The binder covers a patch of loops, edged by short stretches of helix, on a thioredoxin-like fold domain-containing protein from the Terrabacteria group. The patch offers nonpolar side chains to pack against and exposed backbone for hydrogen bonds. All structures and binding effects here are computed, not measured.

Target sequence: MGLFGKKKETIQVGMSAPEVSDARVKILGPGCRKCQALEASVTRALAEMGSAEPIEHVTDYAQIAAYSVMSTPALVIDGAVVSSGTVLDVEEVKTLLRQKLQAPK

Starting minibinder sequence: SFDYLFDKIFKIDKDMSLDELFRTVSKMIDYVRRELRRKGYTDLLRRLERAERKLHRAYNNGDDEDEVRDQLIVMYYTSRAIIEKYILQ

Folding the sequences together gives this model.
């Protein structure tokens, strides 16, 4: 095995494939129905909170695997996986967003 | 090389039947479980086993095939990353 942390897909900075890598809110998932349902919940939660935060959708399986999640969909806020393997409703997402986006980085 | 042997033993592709994919991914998870236990990665092992049980229930219950297939592929790539990062060192 070569250099472990230097695979092309894991060393990118500013070279993200289809998504902006610096987004604060990310959804991990290949685009299944549950992934779409989570996206809808997050989109609505941001809108109800008056937030203009963009949502990055990570659909590439290798990029998803870099977060070490065992199932999708997963929600990432400021680099932390806050939920995986479930579809959060709008109020659950708002709670997580309030906690994470309002907290100091 | 690892990539060649890995692809020979745990090869998947988009045209596999659900049963073939399930069998292949299950073999890979069995390997990863044994190695994580041997190396003492207890937390990662627990997370893997919880996810495996959920996936097996969905497969055995005949849940939506596309959803089960997506989760199998997620497990494949995550298991591949675990092997490279924690097992082959």
């Amino acid at each position: 095995m070569g250099l472990f942390g230097k695979k092309k897909e894991t060393i990118q900075v500013g070279m993200s494939a289809p998504e902006v890598s610096d987004a604060r809110v990310k959804i991990l998932g290949p685009g299944c129905r549950k992934c779409q349902a989570l996206e809808a919940s997050v989109t609505r939660a941001l809108a109800e909170m008056g937030s203009a935060e963009p949502i990055e959708h990570v659909t590439d399986y290798a990029q998803i695997a870099a977060y070490s999640v065992m199932s999708t969909p997963a929600l990432v806020i400021d680099g932390a996986v806050v939920s995986s393997g479930t579809v959060l409703d709008v109020e659950e997402v708002k709670t997580l967003l309030r906690q994470k986006l309002q907290a100091p980085k | 090389s690892f990539d060649y042997l890995f692809d020979k033993i745990f090869k998947i592709d988009k045209d596999m039947s659900l049963d073939e994919l399930f069998r292949t991914v299950s073999k890979m998870i069995d390997y990863v479980r044994r190695e994580l236990r041997r190396k003492g990665y207890t937390d990662l092992l627990r997370r893997l086993e919880r996810a495996e049980r959920k996936l097996h229930r969905a497969y055995n219950n005949g849940d939506d095939e596309d959803e089960v297939r997506d989760q199998l592929i997620v497990m494949y790539y995550t298991s591949r990353a675990i092997i490279e990062k924690y097992i082959l060192q």

The binder docks mainly through its third and fourth helices. Its R47, L48, A51, M75 and T78 surround target M70, while its I73, V74 and Y77 lie against target Y61. Mutations are always in the binder, and each candidate is built from and compared with the reference, the best design so far.

We begin with K14E, which reverses the charge of a loop lysine that has no steady target contact. Predicted binding resembles that of the reference. The glutamate makes no lasting contact either, which probably explains the tie, and it is not kept.

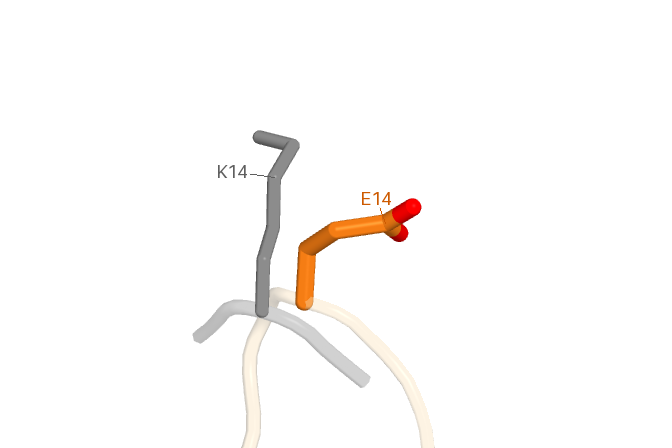
K14E, with the old side chain gray and the new one orange; target residues, blue in close-ups, are too distant to draw. Dashes in these pictures mark polar contacts in a single prediction; the text counts only contacts that most of the models share.

The next candidate combines L44S, Q71N and V74A. Binder L44 grazes target M70, Q71 hydrogen-bonds to the backbone and side chain of target T72, and V74 rests on target Y61 and T72. With these mutations, modelled affinity falls steeply, and they are discarded. No reliable pose emerges. Shorter side chains could leave gaps and pull hydrogen bonds out of reach, but the three effects cannot be separated.

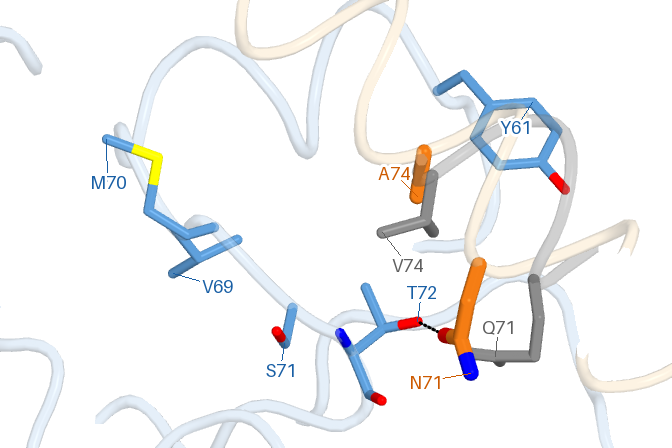
V74A and Q71N beside target Y61, M70 and T72.

A81Y replaces a fourth-helix alanine that only brushes target A65. Computed binding is likely better than the reference's, so this becomes the new reference. The tyrosine packs against target A65 and A66. Alanines leave a helix surface fairly flat, and a broad ring plausibly buries nonpolar area there that a methyl group cannot reach.

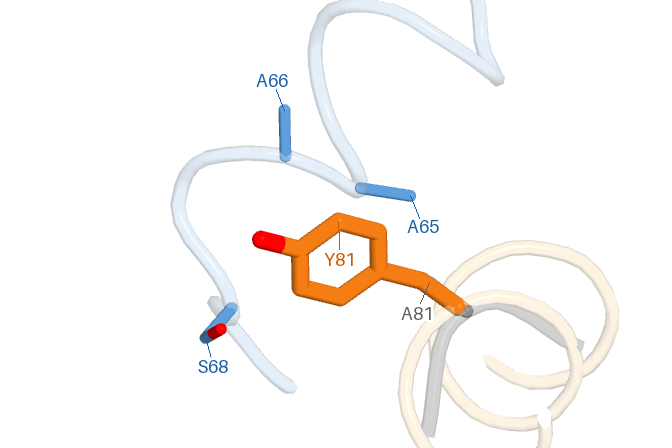
A81Y with target A65, A66 and S68.

E67K alters a fourth-helix glutamate that hydrogen-bonds to the backbone of target R33. With lysine in place, the binder is predicted to underperform the reference badly, so E67 stays. The lysine finds no steady partner, although binder T78 gains contact with target M70. Lysine's charged side chain cannot accept a hydrogen bond, and target R33 and K34 probably repel it.

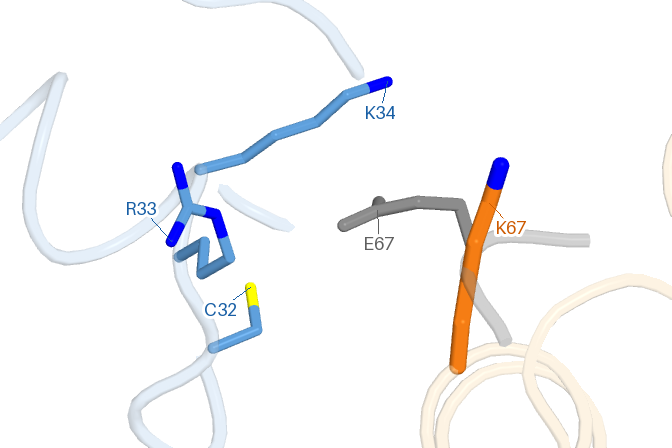
E67K near target C32, R33 and K34.

K14E now returns on the design carrying Y81, where the loop lysine still lacks a partner. Taken alone, it is expected to bind about as tightly as the reference, which stands. The glutamate again forms no steady contact.

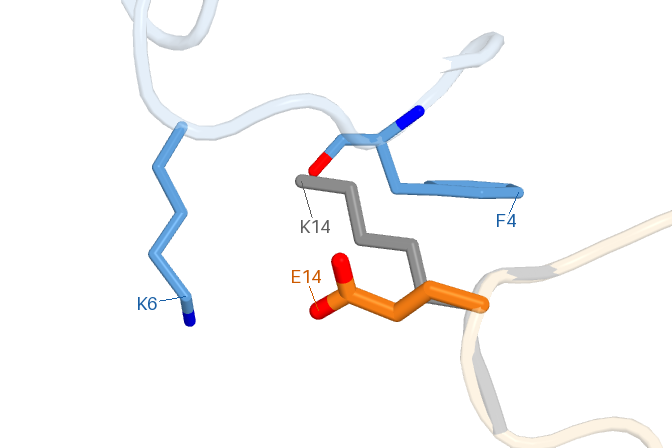
K14E with target F4 and K6, the old binder overlaid on the new pose.

D70K, I73T and I82L change three fourth-helix residues that touch target P30, Y61 and M70, respectively. Predicted binding surpasses that of the reference, and all three are carried forward. Binder K70 lies along target P30 and C32 and hydrogen-bonds to the backbone of G31. Binder T73 and L82 keep their predecessors' partners, and V74 now also reaches target P30. Lysine seems suited to this loop, with a hydrocarbon stem for packing and an amine for bonding, but no candidate isolates its contribution.

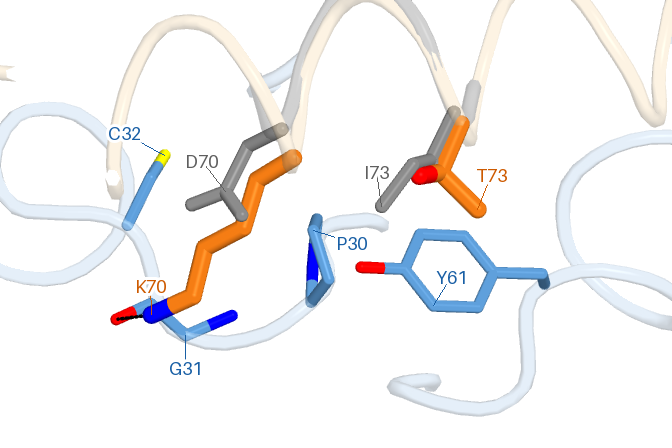
D70K and I73T with target P30, G31, C32 and Y61.

L44N, K70Y and Y77W come next. Binder L44 skims target M70, K70 holds the target's P30 to C32 loop, and Y77 sits on target Y61 and A62. Under these mutations, computed affinity drops sharply, and the reference is unchanged. There is no trustworthy pose to inspect. The larger rings may crowd the interface, but blame cannot be assigned from this candidate alone.

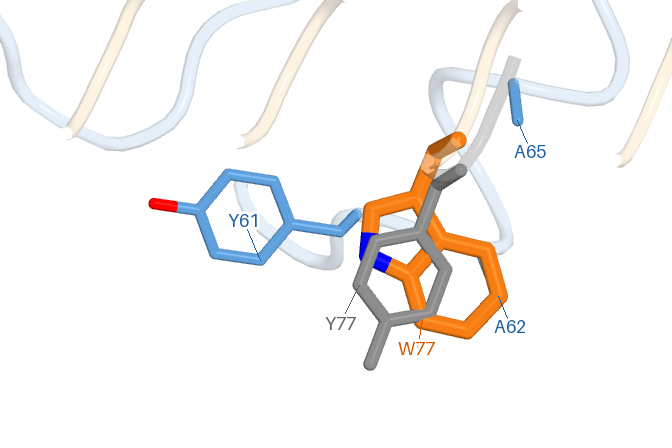
Y77W overlaid on the reference pose, with target Y61, A62 and A65.

K14E is tried on the current reference, whose loop lysine likewise has no stable contact. Modelled binding is likely equal to the reference's. The glutamate stays unengaged, and K14 is retained.

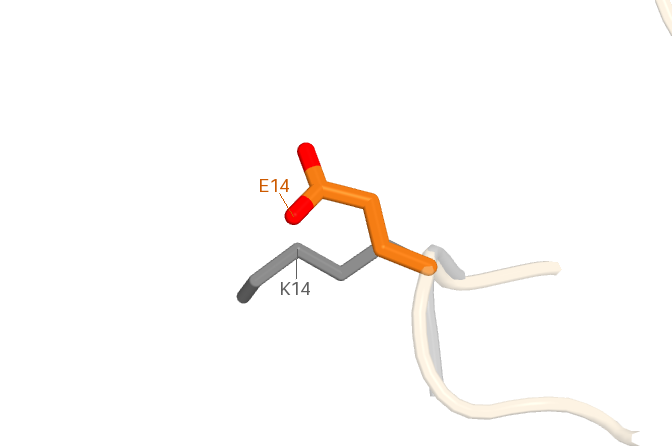
K14E, with no target residue near enough to draw.

Another candidate joins K14E to R80E in the fourth helix and Q89N at the chain's end. None of the original residues steadily touches the target. With all three in place, the binder is predicted to match the reference, and none is adopted. The replacements make no steady contacts either, suggesting that charge matters little at these positions.

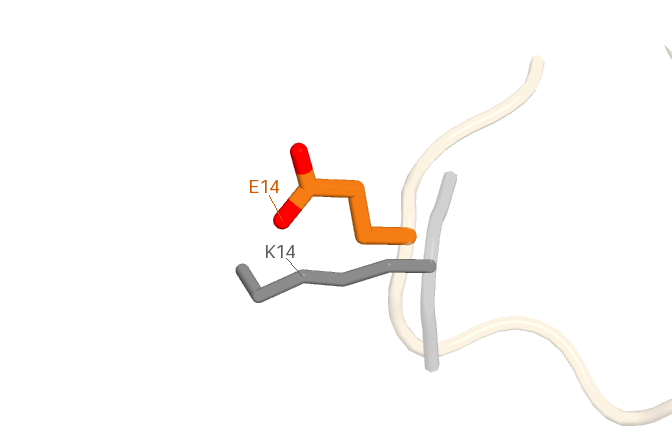
K14E in the combined candidate, with no target residue in drawing range.

K70V, T73V and T78Y all act on the fourth helix. Binder K70 grips the target's P30 loop, T73 touches target Y61, and T78 leans on target S68 while hydrogen-bonding to the backbone of V69. Taken together, they are expected to bind less tightly than the reference and are dropped. Binder V70 still meets target P30 and C32, V73 meets target F4 and Y61, and Y78 spreads over target A65, S68 and M70. However, the bonds to target G31 and V69 vanish, and nearby packing shifts, with binder L48 leaving target M70. The new packing may not repay these losses.

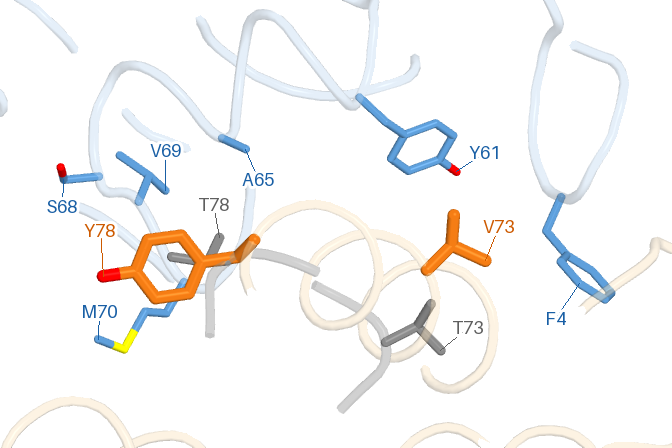
T78Y and T73V with target F4, Y61, A65, S68, V69 and M70.

R80E by itself replaces an arginine with no steady target partner. Predicted binding is much like that of the reference, which remains. The glutamate is equally uninvolved. Successive helix residues point about 100 degrees apart, which may be why binder position 80 misses the surface that Y81 covers.

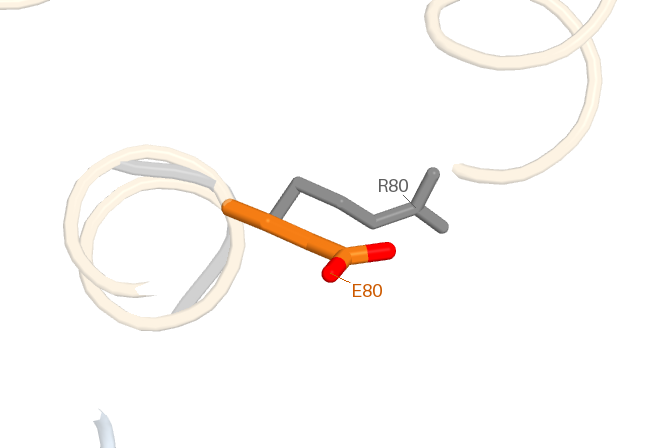
R80E, the old binder overlaid on the new pose, with no target residue close enough to show.

A51F enlarges a third-helix alanine that nestles against target M70. Through this mutation, modelled affinity falls, so the alanine stays. The phenylalanine touches target M70, S71 and G85, and binder Q71 gains a hydrogen bond to target S71, but binder L82 loses target M70. The ring may disturb the fit around that methionine, so added contacts need not mean a better interface.

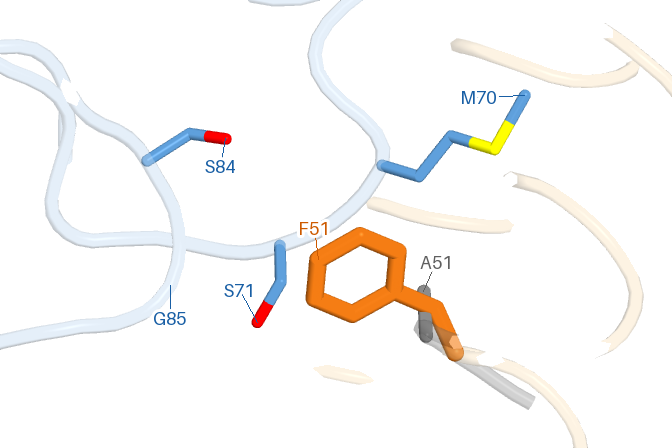
A51F among target M70, S71, S84 and G85.

L44F, Y77V and L82S follow. Binder L44 only grazes target M70, L82 packs against it, and Y77 covers target Y61 and A62. Computed binding is likely far worse than the reference's, and the set is rejected. Binder F44 reaches target M70, and V77 touches target I11, Y61 and A65. However, binder S82 has no steady contact, and R47 and M75 both lose target M70. A loosened pocket around the methionine and the missing ring at position 77 could each contribute.

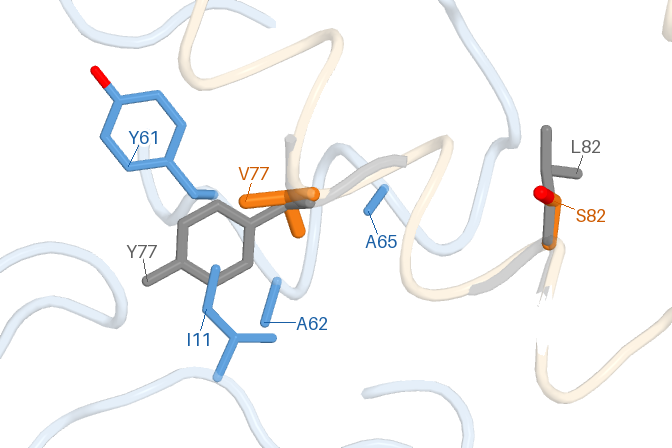
Y77V and L82S with target I11, Y61, A62 and A65, the old binder overlaid on the new pose.

Now consider A51G, K54A and E67Q. Binder A51 touches target M70, K54 hydrogen-bonds to the backbone of target G85, and E67 lies against target C32 and R33, bonding to the latter's backbone. With these mutations, the binder is predicted to match the reference, which is kept. Binder G51 and A54 make only glancing contact, while Q67 preserves the glutamate's interactions and T78 gains target M70. Glutamine also accepts hydrogen bonds, so position 67 may need an acceptor more than a negative charge. The bond to target G85 looks dispensable, unless opposing effects cancel.

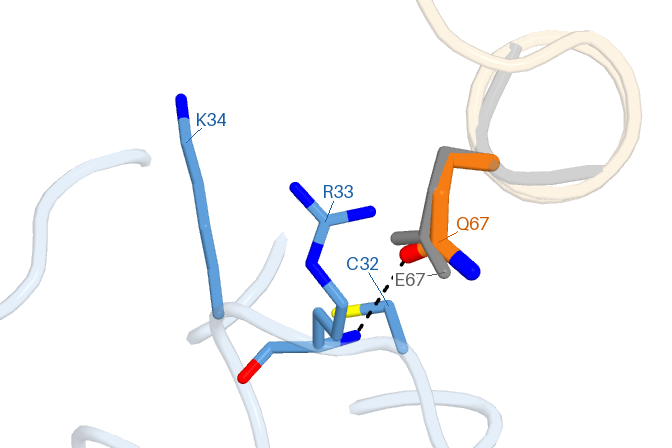
E67Q beside target C32, R33 and K34.

Y77W now appears singly, replacing the tyrosine on target Y61 and A62. Taken alone, it is expected to bind far less tightly than the reference, and it is discarded. No dependable pose results, so contacts cannot explain the loss, though the wider double ring may simply not fit. This mutation could by itself account for the earlier decline alongside L44N and K70Y.

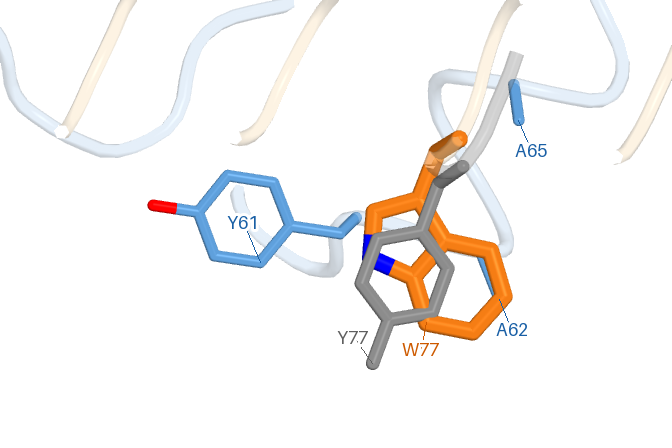
Y77W alone, laid onto the reference pose beside target Y61, A62 and A65.

K70V, T73W and M75Y replace residues that contact the target's P30 loop, Y61 and M70, respectively. Predicted binding trails far behind that of the reference, which stands. Binder V70 keeps its packing but cannot bond to target G31, W73 stays on target Y61, and Y75 scarcely reaches target M70. Binder V74 also trades target P30 for S71. The lost bond and two bulky, rigid rings are all plausible causes.

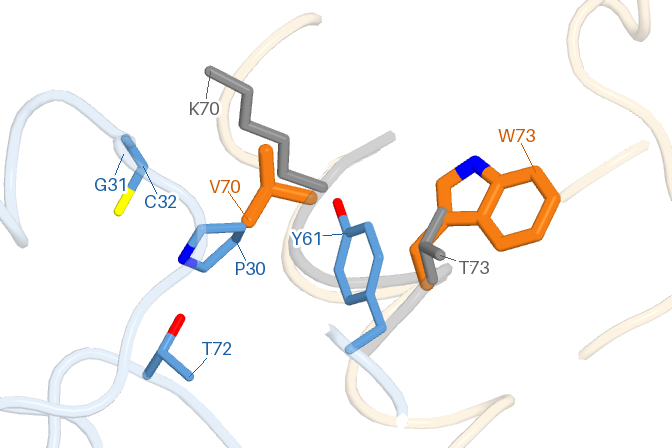
K70V and T73W with target P30, G31, C32, Y61 and T72.

R47M, T78D and Y81F arrive together. Binder R47 touches target M70 and bonds to the backbone of S68, T78 bonds to that of target V69, and Y81 covers target A65 and A66. Modelled affinity plunges, and none is kept. No credible pose is found. Methionine cannot reproduce arginine's hydrogen bond, and aspartate may bury a charge against the target's backbone, but both explanations are conjecture.

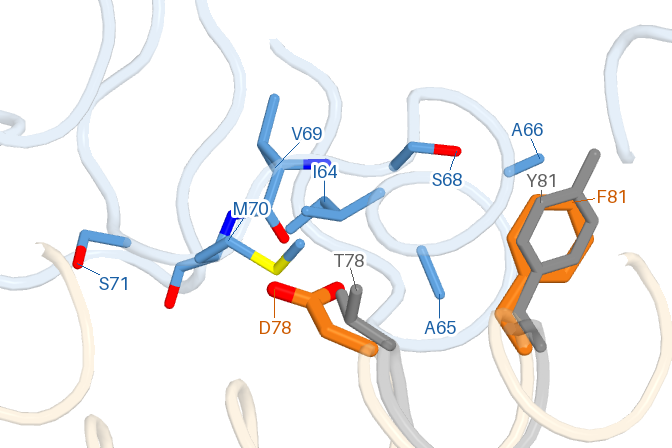
T78D and Y81F laid onto the reference pose, with target A65, A66, S68, V69 and M70.

The best design overall carries A81Y, D70K, I73T and I82L. Its interface is confidently modelled, and it is predicted to bind far better than the starting design.

Final sequence: SFDYLFDKIFKIDKDMSLDELFRTVSKMIDYVRRELRRKGYTDLLRRLERAERKLHRAYNNGDDEDEVRKQLTVMYYTSRYLIEKYILQ

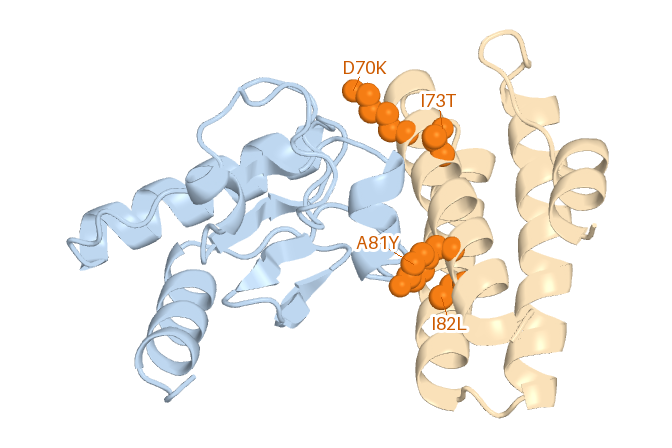
The final complex, with the target pale blue, the binder pale orange and side chains that differ from the start as orange spheres.

The predictions favor a snug, largely nonpolar pocket around target M70, formed by binder R47, L48, M75, L82 and a small residue at 51. Along the target helix bearing Y61, they favor compact binder residues at 73 and 74 and tyrosines at 77 and 81. The favored design also hydrogen-bonds to the target's backbone through R47, K70, Q71, T78 and an acceptor at 67, although most of these were varied only in combination.

They argue against lysine at binder position 67, phenylalanine at 51 and tryptophan at 77, and more tentatively against trading backbone hydrogen bonds for extra bulk. Binder positions 14, 80 and 89 appear tolerant, but the changes tried there bring no predicted gain.